Biochemist: I'll start with the two sequences. The target is VapC45, a PIN like domain-containing protein from Streptomyces, possibly just one domain of it.
Target: MRGLPPLRLFLDRSTNGDDFVKGVKRLCPDTVSIGERYGVRAAENVGDETWLAETAAEGRICVGADKKILSSSRPTEIAAVLKHRARYLVYANNNLRTVDQLRIFNGLLPDIRELTGTPGPWAYTMSQHGLILTTREELEQRLIRAAERMGMRPQG
The binder is a nanobody, numbered sequentially along the chain shown.
Starting binder: EVQLQASGGGLVQAGGSLRLSCAASGRTSSIYYMAWFRQAPGKEREFVTAIKWDGDRTSYTDSVKGRFTISRDNAKNTVYLEMNSLKPEDTAVYYCATTNRLAWTLVGREEIYNYWGQGTQVTVSS

Co-folded model of the target and the binder:
């Protein structure tokens, strides 16, 4: 018997829809959505630093469906993930119906449960074809590229 | 990128044995599984067996269980397929394949594999 920590999830703004939240909770009961944590109105405006810090401290793996999450166009999110050693699952396709999102999640659930033993920071892109890792090194490179695009020089 | 070189095929009498090898080179630190698929003339390519690169988990299609054994030598970046009690229906081109996708629940599906070897012919005569 493997002594892995239990799977605990946090569903970000892009995965906060009622049917998805209910479906994920049936598969992983220890799941909290951003709307549940902060209230529906406040969840629209809570900063990435705040919820990434709190969810990482609780040992939760984050879930999102916006493919630009952790892209070089979102350096603030990347920085927060790296700083707090967050762990993130992101759907590869922004346009999935809820039933397809749940089918993919359920099909990969044994692999996702094994990731509870892998400390962050990391991100995996989820699709019907599996999980593709974005390493700490790649996240750092994306942050460097974002800084170069904005004319800033990252600390070396 | 990963390159795979399969070898060890040949002609063998029914009941005989063969050992296939698949050597990986290139960016091997990013791969998760090594698998063998086979394709008989006029048939679809099918899953045979797979092994986790850094574990002892294996998977076998039913028709080869008890006869075939997959193993790995990570120092040599090589996977072996020991085929015993061979039957004429094992005749096929055998392909090794690997993936940088974490997807053990999907390990038998061709579409998760993004690096493929050339294949090696196994012919089992009656």
Where does it sit?

Structural biologist: On a patch built from target helix residues G107, L108, P110, D111, E114 and L115, strand residues Y124, L131, I132 and L133, and loop residues Q128, H129 and G130. Binder CDR3 does most of the work. L102 packs on target L115, Y124 and L131, T105 hydrogen-bonds to target D111, and L106 packs on target L108 and H129. From CDR1, Y32 hydrogen-bonds to target Y124; from CDR2, K52 and R57 form salt bridges with target E114. Structures and binding effects alike are computed, the effects by scoring modelled interfaces, and nothing here is measured.

Biochemist: Take Y32W with Y33I, both in CDR1. Does the pair make this a better binder?

Structural biologist: No, a worse one, by prediction. In the working design, Y32 hydrogen-bonds to target Y124, while Y33 only grazes target D111. The model finds no dependable placement for the variant, so its new contacts can't be read. Losing the tyrosine hydroxyl at 32 may contribute, but the swaps came together and neither can be singled out. The working design stays as it was.

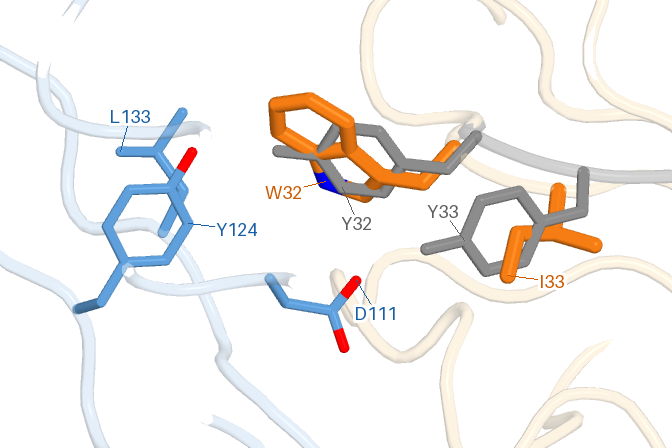
Close-up of Y32W and Y33I, with the old side chains gray, the new ones orange, and target residues D111, Y124 and L133 blue. Here and below, any dashes link polar atoms that lie close in one sampled model; the discussion ignores those that don't recur across predictions.

Biochemist: Now CDR3, with N100Q and E111S together. True or false: relative to the working design, they would favor binding to the target.

Structural biologist: False; they are predicted to disfavor it. Binder N100 has only a marginal contact with target L131, whereas binder E111 packs on target H129. Serine is smaller and uncharged, so it probably offers H129 less. That is only a partial reading, because the variant's pose is unreliable and N100Q changes at the same time. Neither swap is kept.

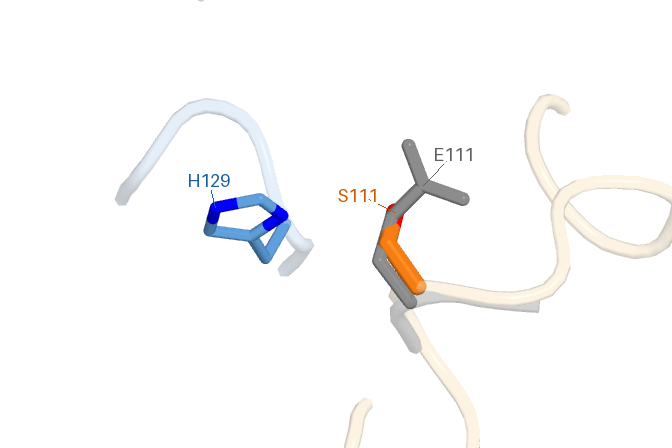
Close-up of E111S, with target residue H129 drawn.

Biochemist: Next, R57E in CDR2 with L102F in CDR3. Tell me whether they affect how the binder binds the target.

Structural biologist: They seem to: predicted binding improves. R57 gives up its salt bridge with target E114, and E57 makes no steady contact in its place. F102 keeps the backbone-to-backbone hydrogen bond with target L131 and still packs on L131 and L115. It adds packing on target D111 and E114, though steady packing on Y124 is no longer seen. Binder T105 also gains packing on D111. The larger aromatic ring plausibly helps, but the pair was not separated. Both swaps join the working design.

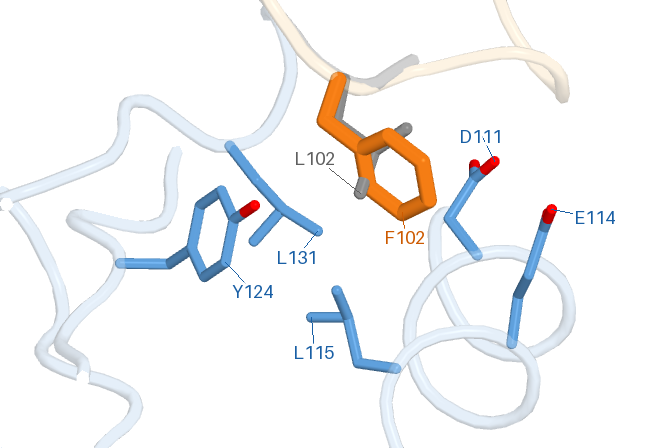
Close-up of L102F, with target residues D111, E114, L115, Y124 and L131 drawn.

Biochemist: R109Y is a single swap further along CDR3. Does the variant retain, exceed or fall short of the working design's binding?

Structural biologist: It falls far short, by prediction. R109 has only a slight contact with target Q128, so the contacts don't explain so large a drop. The model gives no trustworthy position for Y109 either. What can be said is that exchanging a charged side chain for an aromatic one is poorly tolerated here. R109 stays.

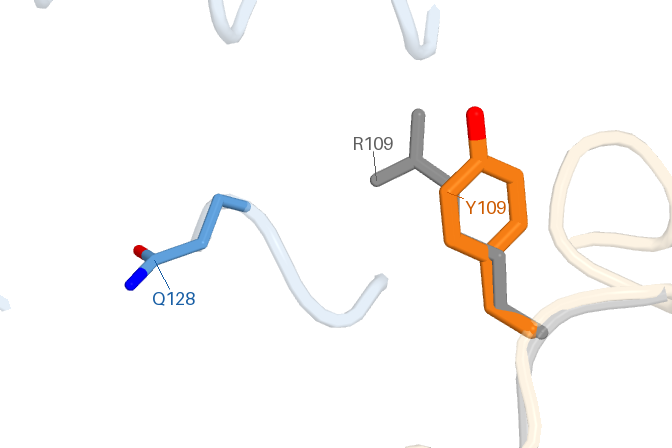
Close-up of R109Y, with the variant laid onto the earlier design's pose and target residue Q128 drawn.

Biochemist: Back to 102, now phenylalanine. Does binding survive F102M intact?

Structural biologist: No, it is predicted to weaken. M102 keeps the backbone pairing with target L131 and packs on target D111, L115 and L131, but loses the packing on E114. Binder T105 also stops packing on D111. Methionine is hydrophobic but not aromatic, so the likely cost is the ring's broad surface. F102 stays.

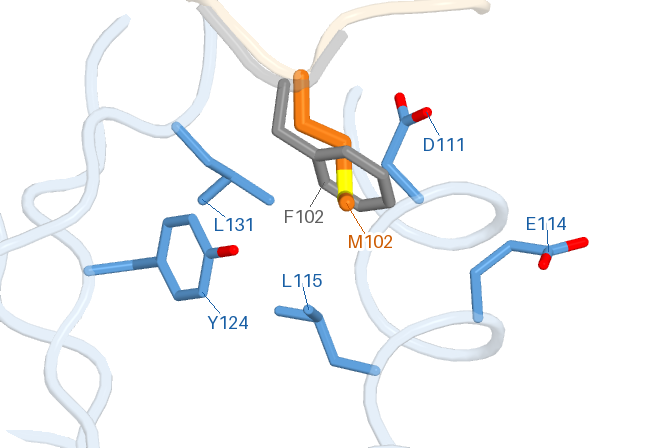
Close-up of F102M, with target residues D111, E114, L115, Y124 and L131 drawn.

Biochemist: Beside it is R101, which packs on target H129 and I132. Does R101N make this a better binder?

Structural biologist: Yes, it does, by prediction. The N101 side chain hydrogen-bonds to the backbone of target H129 and L131, and packs on G130 and I132. Nearby, F102 gains packing on target Y124 and A103 gains packing on G130. There is a price: K52 loses its salt bridge with target E114, and E57 now sits near that same acid, like charge facing like. A short polar amide seems to suit this stretch of exposed backbone better than a long charged chain. N101 is carried forward.

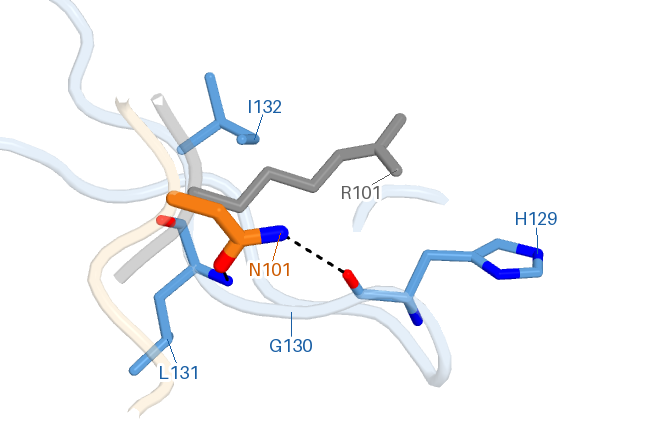
Close-up of R101N, with target residues H129, G130, L131 and I132 drawn.

Biochemist: Then S29E and M34V, both in CDR1. True or false: relative to the working design, they would favor binding.

Structural biologist: True, as a prediction. Yet neither position has a steady contact with the target before or after, so the interface doesn't explain the gain. An indirect effect through the binder's own fold is possible, but nothing here shows it, and the credit can't be divided. Both swaps are kept.

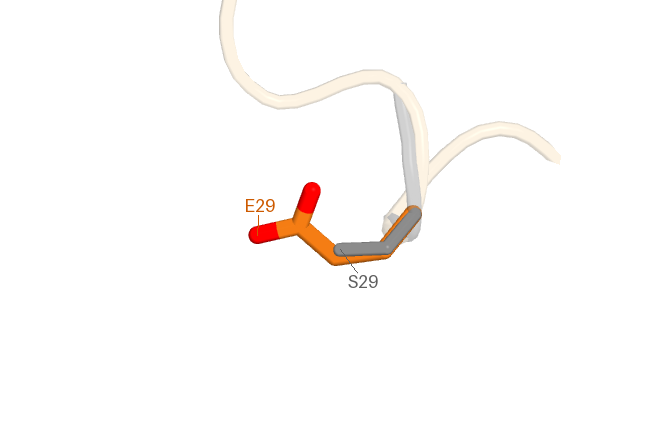
Close-up of S29E, where no target residue is close enough to be drawn.

Biochemist: T105 packs on target P110 and D111, and hydrogen-bonds to D111 through both its backbone and its side chain. Tell me whether T105I affects binding.

Structural biologist: It seems to: predicted binding weakens greatly. I105 keeps only the backbone hydrogen bond to target D111. The side chain's hydrogen bond is gone, as is the packing on P110 and D111. Isoleucine has no hydroxyl, so it can't replace that polar contact with an acid, which is the likely reason. T105 stays.

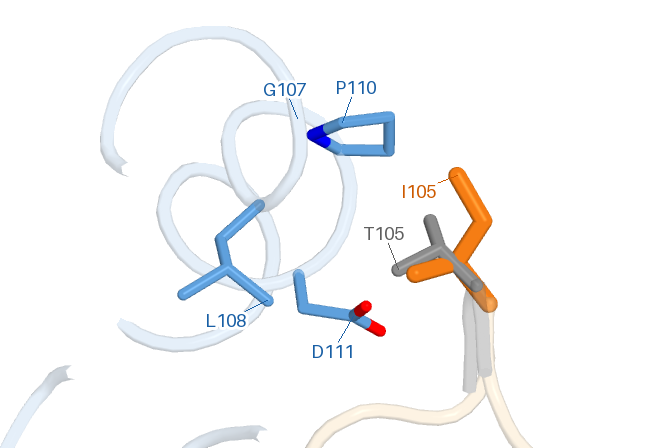
Close-up of T105I, with target residues G107, L108, P110 and D111 drawn.

Biochemist: What about valine there, with arginine restored in CDR2: E57R plus T105V? Does the variant retain, exceed or fall short of the working design's binding?

Structural biologist: It falls short, by prediction. R57 does regain a salt bridge with target E114, replacing a like-charge neighbor. V105 keeps its packing on P110 and its backbone hydrogen bond to D111, but loses the side chain's hydrogen bond and the packing on D111. Valine, like isoleucine, lacks the hydroxyl, and the regained salt bridge evidently doesn't make up the difference. The pair can't be fully untangled, and neither swap is kept.

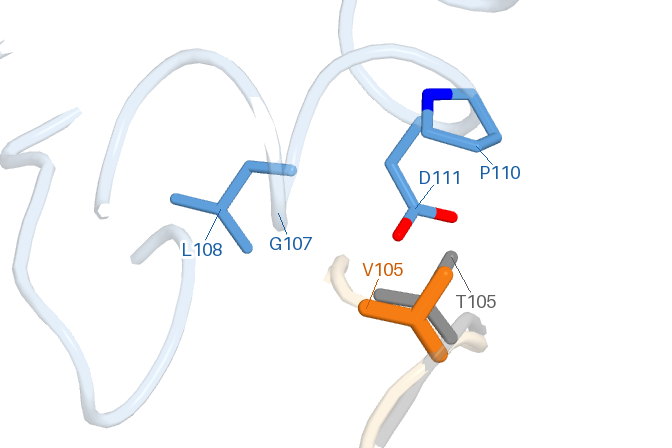
Close-up of T105V, with target residues G107, L108, P110 and D111 drawn.

Biochemist: Try F102Y together with R109Y. Does binding survive intact?

Structural biologist: No, it is predicted to weaken severely. F102 packs on target D111, E114, L115, Y124 and L131, and no reliable pose shows what Y102 would do instead. R109Y alone was already predicted to be very damaging, so this result says little about tyrosine at 102. The working design is unchanged.

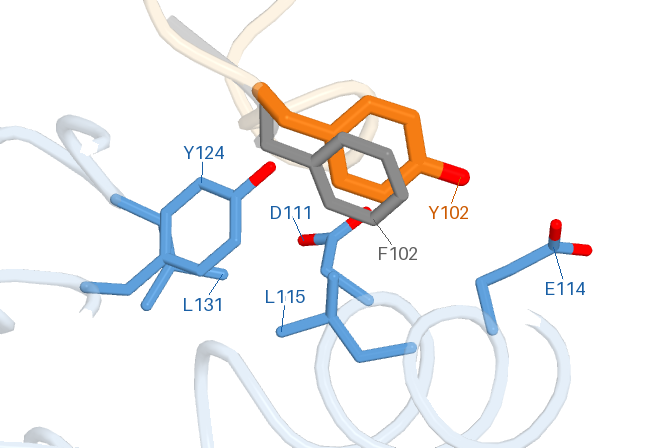
Close-up of F102Y, with the variant laid onto the earlier design's pose and target residues D111, E114, L115, Y124 and L131 drawn.

Biochemist: L106 packs on target H129. Does L106A make this a better binder?

Structural biologist: No, a far worse one, by prediction. A106 barely reaches H129, and the neighboring T105 loses its backbone hydrogen bond to target D111. Alanine is much smaller, so the simplest inference is that too little hydrophobic surface remains to cover H129. L106 stays.

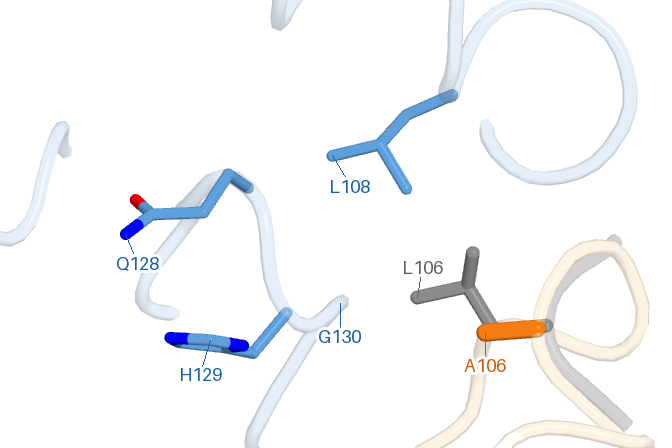
Close-up of L106A, with target residues L108, Q128, H129 and G130 drawn.

Biochemist: Now N101Y with A103S. True or false: they would favor binding to the target.

Structural biologist: False; they are predicted to disfavor it strongly. At stake are N101's hydrogen bonds to the backbone of target H129 and L131, its packing on G130 and I132, and A103's packing on G130. The variant has no dependable pose to show which survive. Tyrosine is far bulkier than asparagine and may not fit, though A103S could share the blame. Both positions revert.

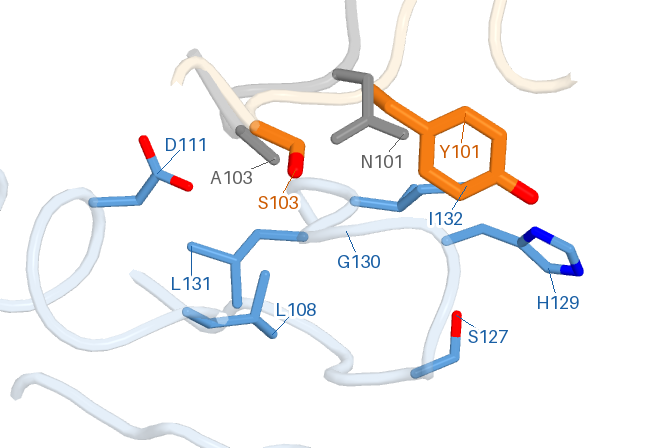
Close-up of N101Y and A103S, with target residues including H129, G130, L131 and I132 drawn.

Biochemist: The same two positions, with the sizes reversed: N101A and A103F. Tell me whether they affect binding.

Structural biologist: They seem to: predicted binding weakens greatly. A101 has no amide, so it can't make N101's side-chain hydrogen bonds to the target backbone. F103 puts a large ring where a small methyl packs on target G130. Either could hurt, but the model settles on no clear pose and the swaps aren't separated. N101 and A103 stay.

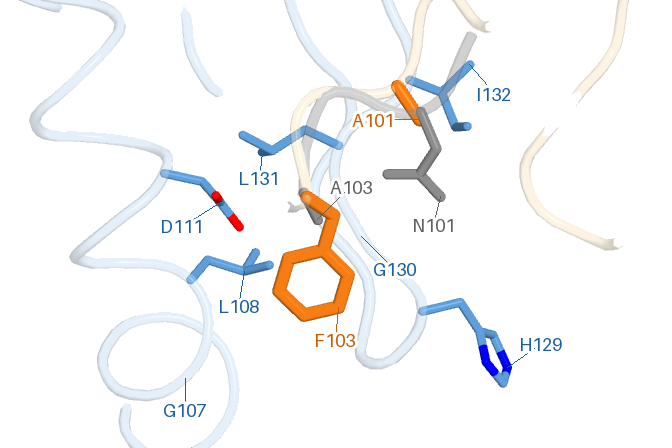
Close-up of N101A and A103F, with target residues including H129, G130, L131 and I132 drawn.

Biochemist: F102Y again, this time with A103N. Does the variant retain, exceed or fall short of the working design's binding?

Structural biologist: It falls far short, by prediction. Y102 would add a hydroxyl to a ring that packs against target L115, Y124 and L131, and N103 would bring a larger, polar group to G130. Either change may be unwelcome, but without a credible pose the loss can't be assigned. Neither is kept.

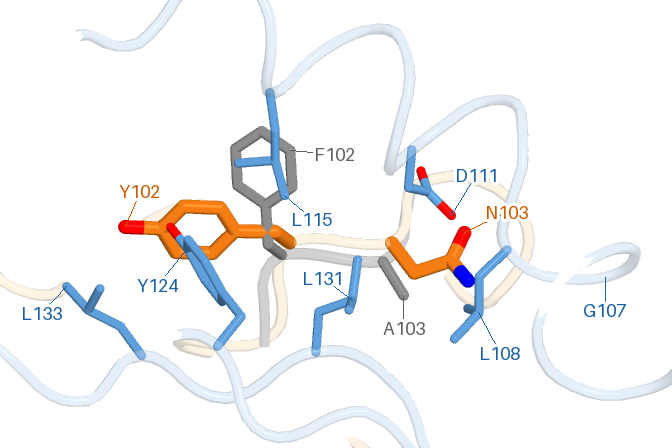
Close-up of F102Y and A103N, with the variant laid onto the earlier design's pose and target residues including G107, L115, Y124 and L131 drawn.

Biochemist: A103W with T105K, then. Does binding survive intact?

Structural biologist: No, it is predicted to weaken drastically. Tryptophan is much larger than the alanine that packs on target G130. Lysine's positive charge might be expected to suit target D111, yet the variant as a whole fares badly and its placement is too uncertain to show whether they meet. The two effects stay entangled, and the working design stands.

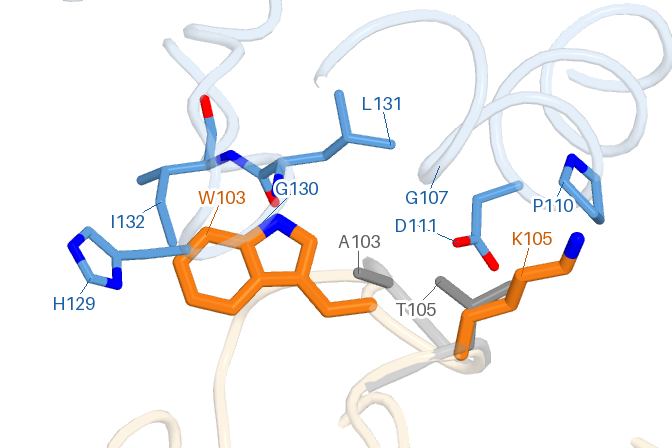
Close-up of A103W and T105K, with the variant laid onto the earlier design's pose and target residues including P110, D111, H129 and G130 drawn.

Biochemist: W104's listed contact is a hydrogen bond from its backbone to target D111. Does W104I make this a better binder?

Structural biologist: No, a far worse one, by prediction. Isoleucine has the same backbone, so the listed contact doesn't explain the loss, and the variant's pose is unclear. The tryptophan side chain evidently matters, perhaps by supporting the loop's shape, though that is a guess. W104 stays.

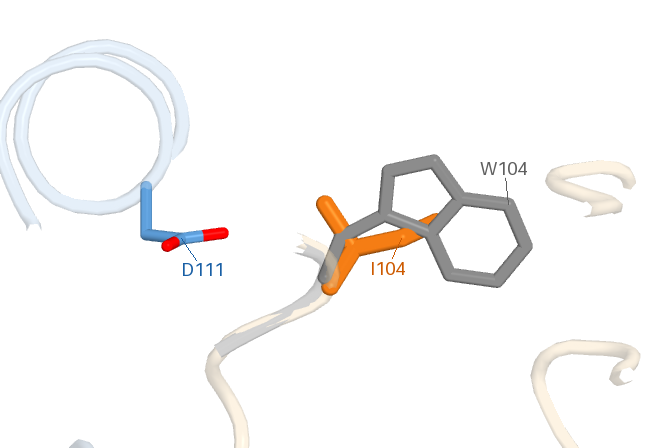
Close-up of W104I, with target residue D111 drawn.

Biochemist: Y32N with F102D. True or false: they would favor binding.

Structural biologist: False; they are predicted to disfavor it strongly. Y32 hydrogen-bonds to target Y124, and F102 packs across a largely hydrophobic patch that also includes target D111 and E114. Aspartate would bring negative charge towards those two acids and give up the ring, a likely problem. With no firm pose, Y32N's share is unknown. Neither swap is carried forward.

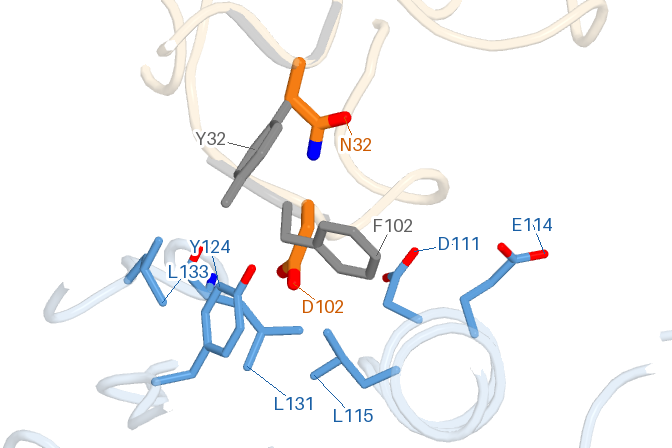
Close-up of Y32N and F102D, with the variant laid onto the earlier design's pose and target residues including D111, E114, L115, Y124 and L131 drawn.

Biochemist: So which design comes out best overall?

Structural biologist: The one carrying S29E, M34V, R57E, R101N and L102F. It is predicted to bind far better than the start, through an interface modelled with moderate confidence. K52's salt bridge with target E114 is present again in its model.
Final binder: EVQLQASGGGLVQAGGSLRLSCAASGRTESIYYVAWFRQAPGKEREFVTAIKWDGDETSYTDSVKGRFTISRDNAKNTVYLEMNSLKPEDTAVYYCATTNNFAWTLVGREEIYNYWGQGTQVTVSS

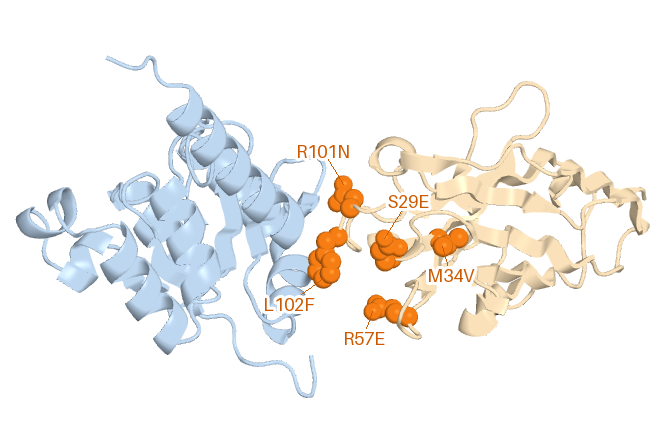
The whole final complex, with the target pale blue, the binder pale orange, and the side chains that differ from the start shown as orange spheres.

Biochemist: What does this target want from a binder?

Structural biologist: The predictions favor a CDR3 that carries the interface from 101 to 106. At 101, they favor a short side chain that can hydrogen-bond to the target backbone at H129 and L131; asparagine beats arginine, while tyrosine and alanine fail only in paired swaps. At 102, they favor phenylalanine: methionine alone is worse, leucine gave way to it in a paired gain, and tyrosine and aspartate were never tested alone. At 103, small alanine suits target G130, though every alternative came with another swap. Keep W104, even though its contacts don't say why. At 105, keep threonine, whose hydroxyl and modest size suit target D111; isoleucine alone is far worse. At 106, keep a leucine-sized hydrophobic group against target H129.

Outside that stretch, R109 is best left alone, and Y32 looks worth keeping, on paired evidence only. A salt bridge from 57 to target E114 appears dispensable, since the design improves without it and restoring it doesn't rescue T105V. Above all, avoid trading the CDR3 contacts for bulk at 103 or a purely hydrophobic side chain at 105.